The target was a GYD domain-containing protein from Chloroflexota.

Target sequence: MAQYLWQSSLTSAAWKGIMSGDQSAISGELGSTAENFGGSVLHSWVAFGENDFIALVEMPSNENMAAFVLAMTVNGFYSQGKTTVLLSTDESGGALDQAAAYHNLG

Starting antibody Fv, numbered sequentially along each chain: VH: EVQLVESGGGLVQPGGSLRLSCATSGYILIIYMIHWVRQAPGKGLEWVASINLFVGITNYNQRFKGRFTISLDKSKRTAYLQMNSLRAEDTAVYYCASRVFLFKDYWGQGTLVTVSS VL: DIQMTQSPSSLSASVGDRVTITCRASQSVSYQGYNYLHWYQQKPGKAPKVLISYASYLASGVPSRFSGSGSGTDFTLTISSLQPEDFATYYCQHDRRGLWTFGQGTKVEIK

All structures and effects on binding were computed from a model of the interface, and none was measured.

## Round 1

Heavy-chain Tyr32Asp+Phe54Leu+Leu102Phe with light-chain Arg96Lys made predicted binding much weaker than that of the starting design, which remained the template. No reliable complex was modelled. In the template, heavy-chain Tyr32 (CDR-H1) and Phe54 (CDR-H2) both lay against target Phe37, heavy-chain Leu102 (CDR-H3) met target Phe77, and light-chain Arg96 (CDR-L3) formed a salt bridge with target Glu35. Replacing the rings beside target Phe37, one with a carboxylate, may have been costly.

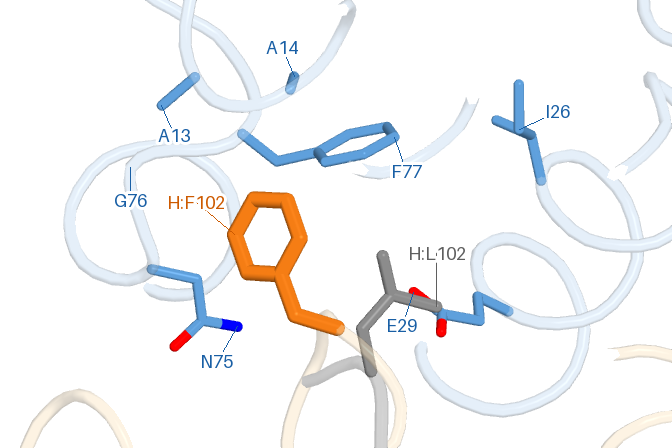
Heavy-chain Leu102Phe with target Ile26, Glu29 and Phe77, showing the old side chain in gray, the new in orange and target residues in blue. Only one of the repeated predictions is pictured each time, with dashes for its possible hydrogen bonds; some don't hold up in repeat predictions, and the text doesn't count them.

## Round 2

With heavy-chain Tyr27Leu+Phe101Ser and light-chain Tyr54Ser, predicted affinity decreased. Heavy-chain Phe101 had rested on target Glu29, Met72, Asn75 and Phe77, whereas serine only grazed Glu29 and Asn75. Light-chain Tyr54 (CDR-L2) had covered target Ala25, Gly28 and Glu29, hydrogen bonding to the Glu29 backbone; serine retained only Ala25. Heavy-chain position 27 was peripheral throughout, so lost aromatic surface at the other sites was the likelier cause.

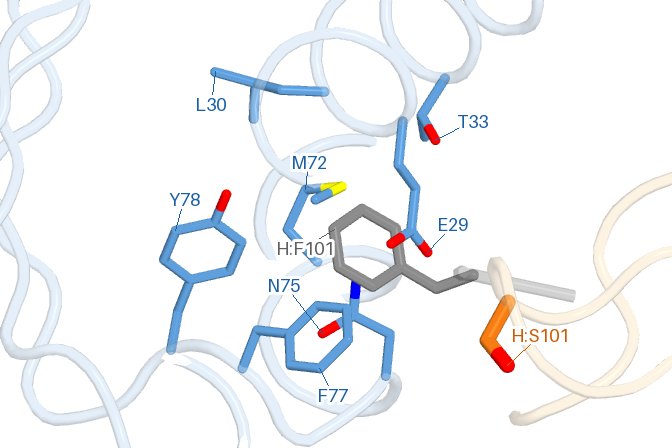
Heavy-chain Phe101Ser with target Glu29, Met72, Asn75 and Phe77.

## Round 3

Heavy-chain Val100His+Phe101Trp plus light-chain Tyr54His+Arg97His underperformed the template in silico by a wide margin. Heavy-chain Val100 had only brushed target Glu29, while light-chain Arg97 had lain against target Glu35 and bonded to it through its own backbone. Larger rings might have crowded CDR-H3, but the variant's placement was too uncertain to tell.

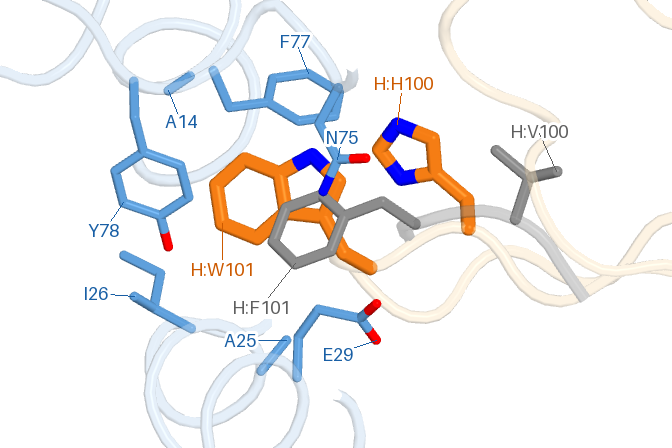
Heavy-chain Phe101Trp+Val100His with target Ile26, Glu29, Asn75 and Phe77.

## Round 4

After heavy-chain Val55Thr and light-chain Tyr57Val+Arg96Lys+Gly98Asn, predicted binding was far weaker, with no dependable binding mode. Heavy-chain Val55 had contacted target Phe37 and Asn64, and light-chain Tyr57 had spanned target Gly21, Asp22, Ser24 and Ala25. Light-chain Gly98 had made a backbone hydrogen bond to target Asn36, a close approach that an added side chain could have obstructed.

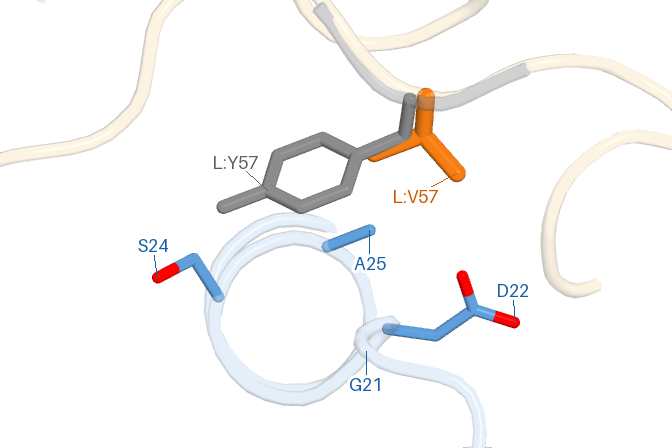
Light-chain Tyr57Val, overlaid on the template's pose, with target Gly21, Asp22, Ser24 and Ala25.

## Round 5

Heavy-chain Ile30Leu+Ile57Thr+Arg99Asp+Leu102Phe sharply decreased predicted affinity, and the model could not place the antibody with confidence. Heavy-chain Ile30 had skimmed target Val74, and heavy-chain Ile57 had leaned on target Phe37, a nonpolar partner less suited to threonine. Heavy-chain Arg99 had no persistent target contact, so any effect of reversing its charge may have been indirect, perhaps through the shape of CDR-H3.

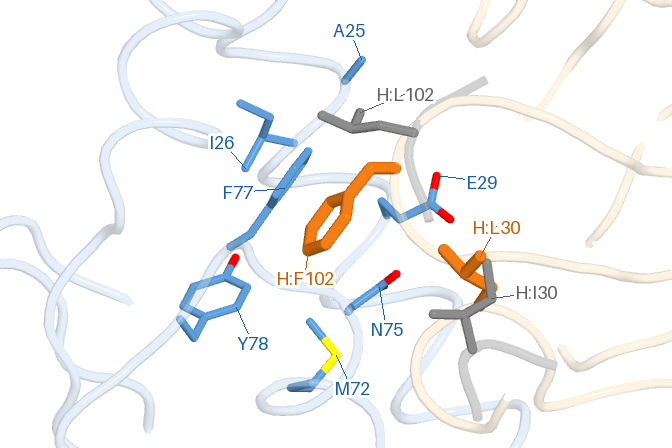
Heavy-chain Leu102Phe+Ile30Leu, overlaid on the template's pose, with target Ile26, Glu29, Asn75 and Phe77.

## Round 6

Combining heavy-chain Phe54Pro+Arg99Trp with light-chain Tyr54Met gave much weaker predicted binding and an unresolved pose. Heavy-chain Phe54 had bridged target Phe37, Ala67 and Ala71; proline offers less reach and constrains the backbone. Light-chain Met54 could not supply the hydroxyl or flat face that tyrosine had presented to the target helix around Gly28. Either loss could have contributed, as could the bulky heavy-chain Trp99.

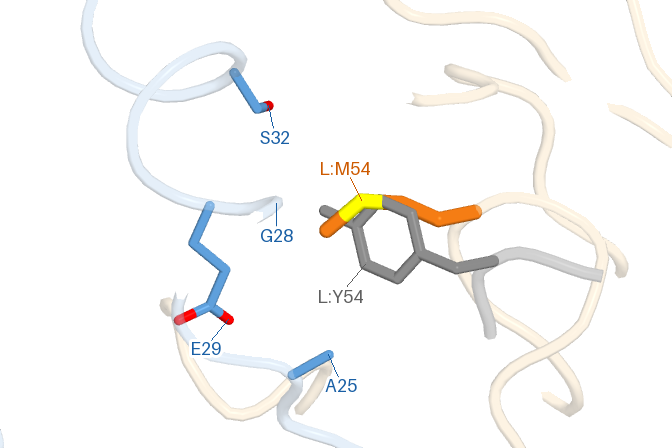
Light-chain Tyr54Met with target Ala25, Gly28, Glu29 and Ser32.

## Round 7

Heavy-chain Val55Leu+Phe101Ile+Leu102Ile with light-chain Arg96Lys underperformed in silico. Heavy-chain Leu55 additionally reached target Glu63 and Ala67. Heavy-chain Ile102 spread over target Ala25, Ile26, Glu29 and Phe77 but lacked the earlier backbone bond to Glu29. Heavy-chain Ile101 kept target Asn75 and Phe77 while losing Glu29 and Met72, and light-chain Lys96 did not preserve the salt bridge to target Glu35. The added packing apparently failed to offset these losses.

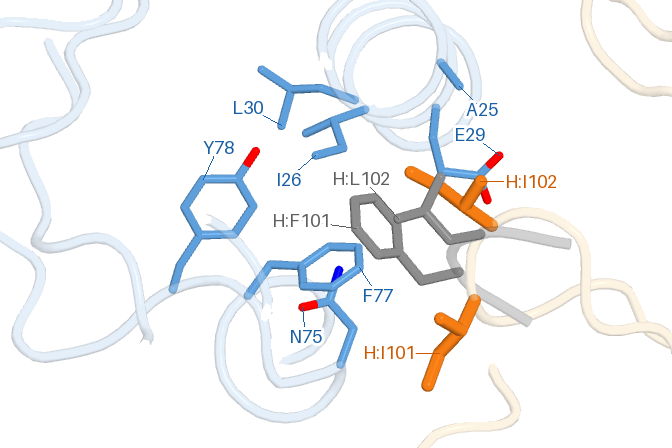
Heavy-chain Phe101Ile+Leu102Ile with target Ala25, Ile26, Glu29, Asn75 and Phe77.

## Round 8

The variant carrying heavy-chain Phe103Ile and light-chain Tyr36Phe+Tyr54Phe+Tyr57Phe had lower predicted affinity. Removing the hydroxyls eliminated hydrogen bonds from light-chain positions 36, 54 and 57 to the target's Gly28 backbone, Glu29 backbone and Ser24, respectively. Only light-chain Phe54 retained all its packing, and heavy-chain Ile103 lost the contact that phenylalanine had made with target Ala25. Polar and packing losses came together and could not be weighed separately.

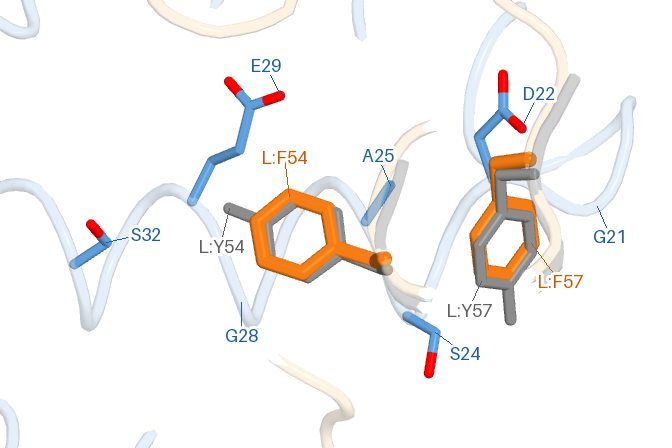
Light-chain Tyr54Phe+Tyr57Phe with target Asp22, Ser24, Ala25, Gly28 and Glu29.

## Round 9

For heavy-chain Phe101Ile+Leu102Val with light-chain Arg96Leu, predicted affinity fell steeply, and no convincing complex emerged. Both CDR-H3 side chains beside target Phe77 became smaller, and leucine could not pair with the charge of target Glu35. Round 7 had retained a pose with heavy-chain Ile101, so that edit seemed insufficient to explain the whole drop.

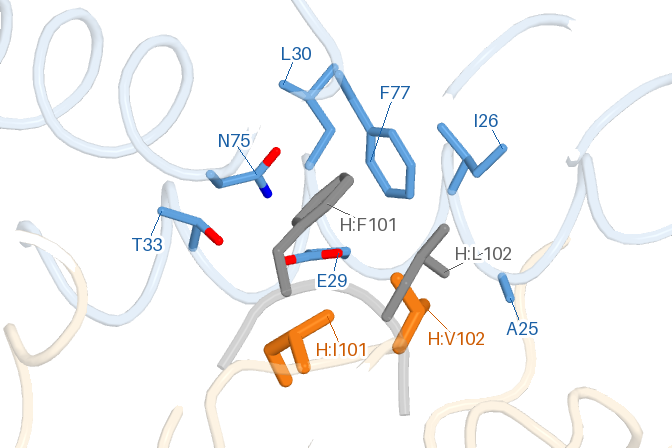
Heavy-chain Phe101Ile+Leu102Val with target Ile26, Glu29, Asn75 and Phe77.

## Round 10

Heavy-chain Val55Asn+Phe101Tyr+Leu102Met plus light-chain Arg96Asn left predicted binding far weaker and the antibody's position uncertain. The edits added polar groups where the template's heavy chain had met target Phe37, Met72 and Phe77, and removed a positive charge beside target Glu35. Burying polar groups without partners is unfavorable, which offered one possible explanation.

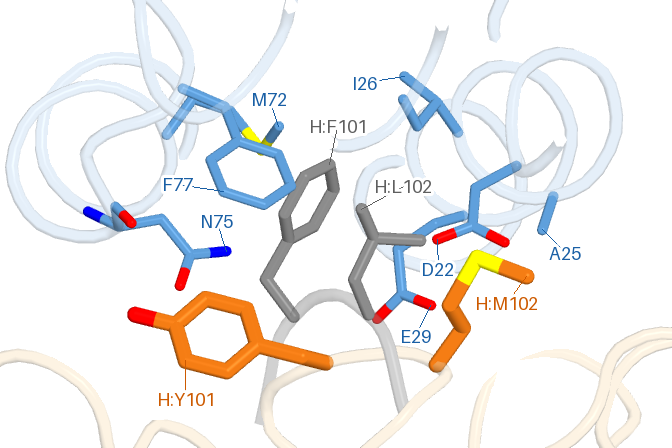
Heavy-chain Phe101Tyr+Leu102Met, overlaid on the template's pose, with target Glu29, Met72, Asn75 and Phe77.

## Round 11

With heavy-chain Tyr32Thr+Asn52Ile+Leu102Ile and light-chain Tyr54His, the antibody greatly underperformed in silico and yielded no trustworthy pose. Heavy-chain Tyr32 had hydrogen bonded to target Thr33 while covering Asn36 and Phe37, and heavy-chain Asn52 had bonded to the target Asn36 backbone. Threonine is much shorter than tyrosine and isoleucine has no polar group, so the hold on this helix end was probably loosened.

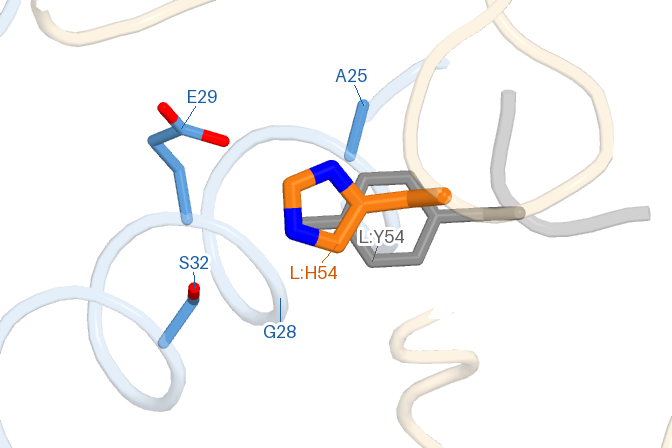
Light-chain Tyr54His with target Ala25, Gly28, Glu29 and Ser32.

## Round 12

Heavy-chain Asn52Arg+Phe103Leu with light-chain Tyr57Ile produced a large decrease in predicted affinity. Arginine may have been too long for the site that heavy-chain Asn52 had occupied against target Asn36 and Phe37. The other edits removed rings that had both rested on target Ala25. Without a credible pose, these explanations remained tentative.

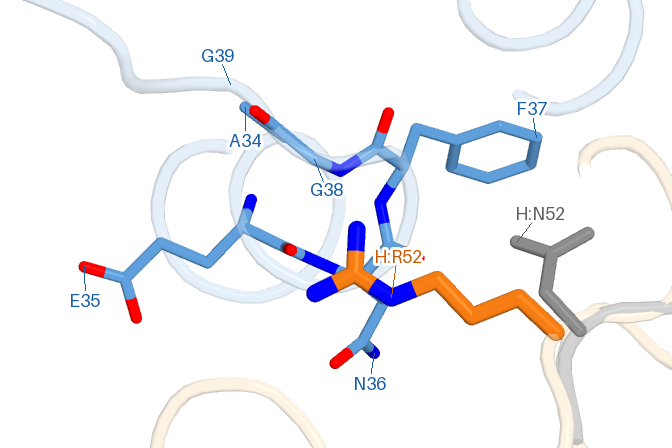
Heavy-chain Asn52Arg, overlaid on the template's pose, with target Glu35, Asn36, Phe37 and Gly38.

## Round 13

Following heavy-chain Ile30Asn+Tyr32Ala and light-chain Arg96Tyr, predicted binding was much weaker, and no well-defined complex formed in the model. Alanine lacked the ring and hydroxyl that had engaged target Thr33, Asn36 and Phe37. The other edits placed a polar group near target Val74 and removed the charge paired with target Glu35. As in rounds 1 and 11, replacing heavy-chain Tyr32 coincided with a large loss, though never in isolation.

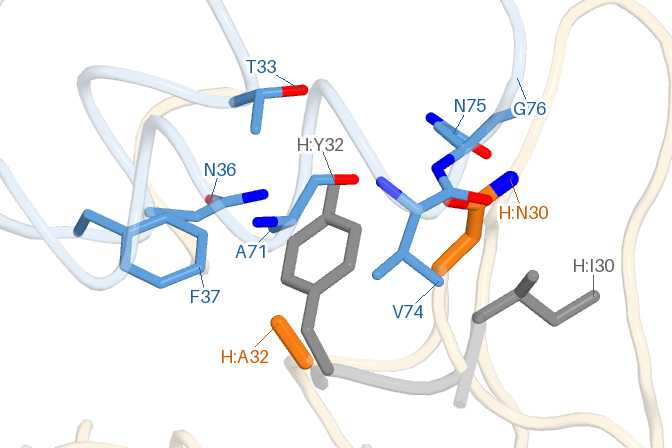
Heavy-chain Tyr32Ala+Ile30Asn, overlaid on the template's pose, with target Thr33, Asn36, Phe37 and Val74.

## Round 14

Heavy-chain Ile34Met+Leu102Phe with light-chain Tyr31Arg increased predicted affinity, and this variant became the template. Heavy-chain Phe102 kept leucine's contact with target Phe77 and its backbone bond to Glu29, while extending to target Ala13, Ala14, Ile26 and Gly76, a nonpolar patch suited to a ring. Light-chain Arg31 (CDR-L1) formed a salt bridge with target Glu35, which tyrosine had scarcely reached. Heavy-chain position 34 stayed away from the target, but the unedited heavy-chain Ile30 settled onto target Val74 and Asn75.

Both the ring and the charge plausibly helped, although neither was tested alone. The losses in rounds 1 and 5, which also included heavy-chain Leu102Phe, probably owed more to the accompanying edits.

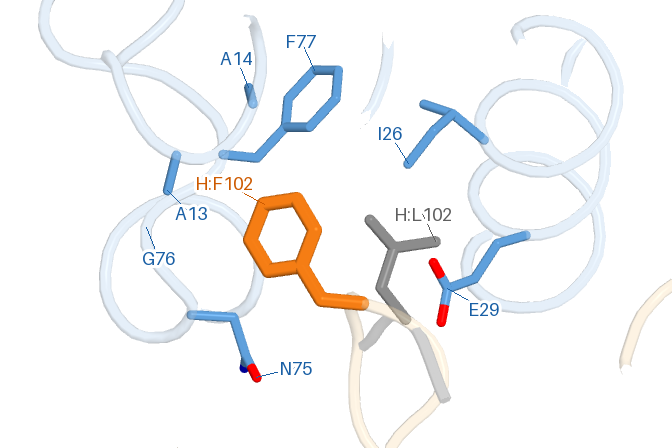
Heavy-chain Leu102Phe with target Ala13, Ala14, Ile26, Gly76 and Phe77.

## Round 15

Adding heavy-chain Ile57Leu+Val100Ala and light-chain Tyr34Phe+Tyr57His gave stronger predicted binding than the round 14 template, and all were carried forward. Light-chain His57 kept target Ala25 and exchanged packing against Gly21 for packing and a hydrogen bond with Asp22, a natural partner for imidazole. Light-chain Phe34 covered target Ser24, Ser27 and Gly28 as tyrosine had, suggesting that the hydroxyl was dispensable.

Heavy-chain Leu57 sat more loosely against target Phe37, heavy-chain position 100 remained marginal, and light-chain Arg96 lost its salt bridge to target Glu35. The new bond to target Asp22 may have helped, but the contacts only partly explained the gain.

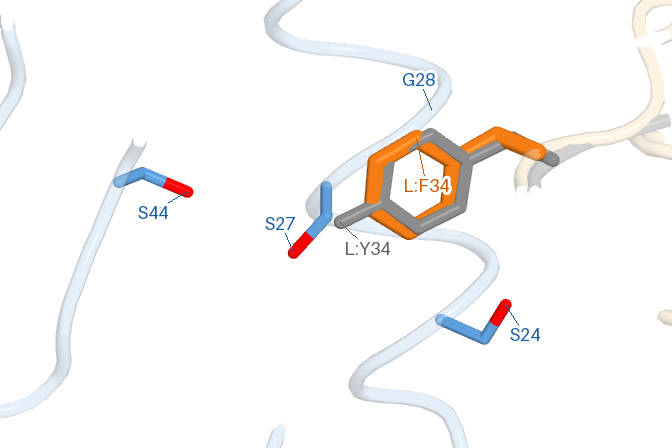
Light-chain Tyr34Phe with target Ser24, Ser27 and Gly28.

## Round 16

Heavy-chain Leu57Gly plus light-chain Gln32Glu+Arg96Ala fell far short of the new template in silico, with no reliable pose. Heavy-chain Leu57 and light-chain Arg96 had made only glancing contacts, whereas light-chain Gln32 had hydrogen bonded to the backbone of target Val41, in a strand. Glutamate lacks glutamine's hydrogen-bond donor, and the light-chain edits together made the surface near target Glu35 more negative. Either effect could have mattered.

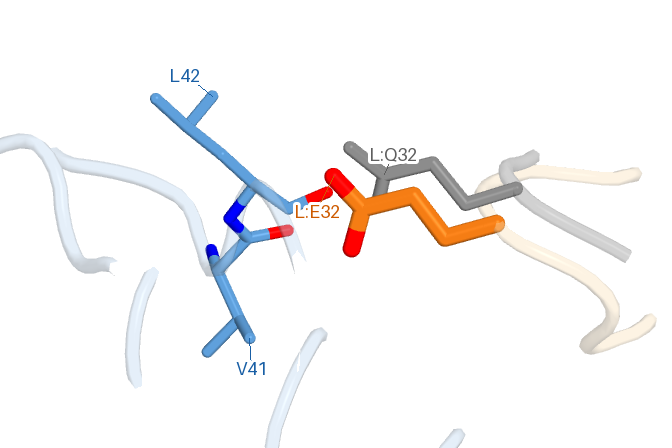
Light-chain Gln32Glu, overlaid on the template's pose, with target Val41 and Leu42.

## Round 17

With heavy-chain Phe103Val and light-chain Phe34Val+Arg97Lys, predicted binding was weaker, and the template was kept. Heavy-chain Phe103 had covered target Ala25, Ile26 and Glu29, with a backbone bond to Glu29; valine only grazed Glu29. Light-chain Val34 lost target Ser24, and light-chain Lys97 kept the backbone bond to target Glu35 but not the packing. Heavy-chain Ile30 also lost its hold on target Asn75. The smaller side chains apparently covered the helix less well.

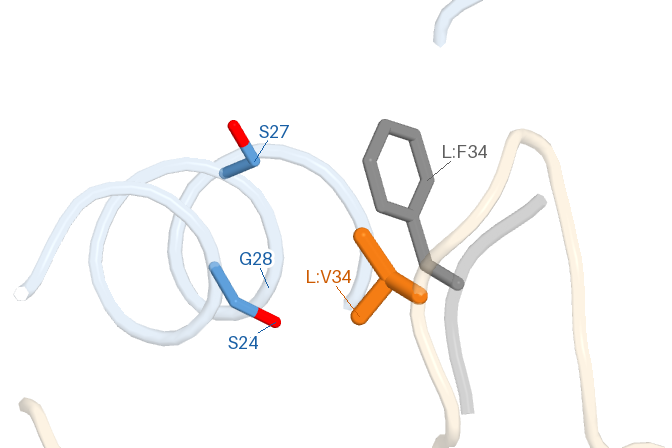
Light-chain Phe34Val with target Ser24, Ser27 and Gly28.

## Resulting design

The round 15 variant was the best overall, with a confidently modelled interface and stronger predicted binding than the start. It carried heavy-chain Ile34Met+Ile57Leu+Val100Ala+Leu102Phe and light-chain Tyr31Arg+Tyr34Phe+Tyr57His.

Final sequence: VH: EVQLVESGGGLVQPGGSLRLSCATSGYILIIYMMHWVRQAPGKGLEWVASINLFVGLTNYNQRFKGRFTISLDKSKRTAYLQMNSLRAEDTAVYYCASRAFFFKDYWGQGTLVTVSS VL: DIQMTQSPSSLSASVGDRVTITCRASQSVSRQGFNYLHWYQQKPGKAPKVLISYASHLASGVPSRFSGSGSGTDFTLTISSLQPEDFATYYCQHDRRGLWTFGQGTKVEIK

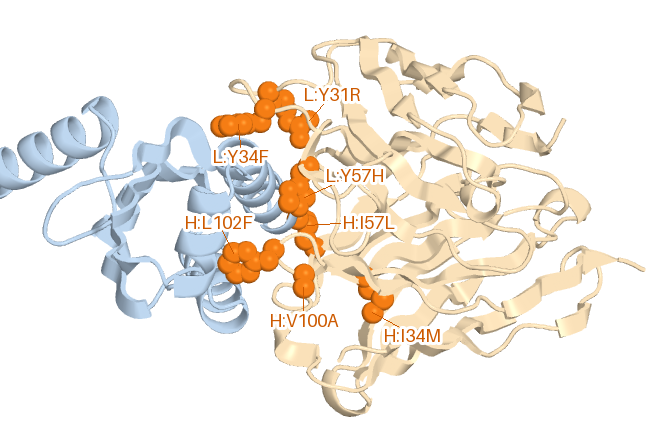
The final complex, with the target in pale blue, the antibody in pale orange and side chains differing from the start as orange spheres.

Although no edit was tested alone, the predictions favored aromatic coverage of the target helix from Ser24 to Phe37 and its nonpolar surroundings. Phenylalanines at heavy-chain 101 to 103 served target Ala25, Ile26, Met72 and Phe77, with backbone bonds to Glu29 and Asn75. Heavy-chain Tyr32, Asn52, Phe54 and Val55 enclosed target Phe37, and light-chain Phe34, Tyr36 and Tyr54 lay over the exposed helix face at target Gly28.

At the edges, the predictions favored complementary polar groups: arginine at light-chain 31 for target Glu35, histidine at light-chain 57 for target Asp22, and glutamine at light-chain 32 for the target Val41 backbone, with glycine at light-chain 98 beside target Asn36. They argued against replacing interface rings with small or aliphatic side chains, stripping several tyrosine hydroxyls at once, and adding negative charge near target Glu35 or Phe37.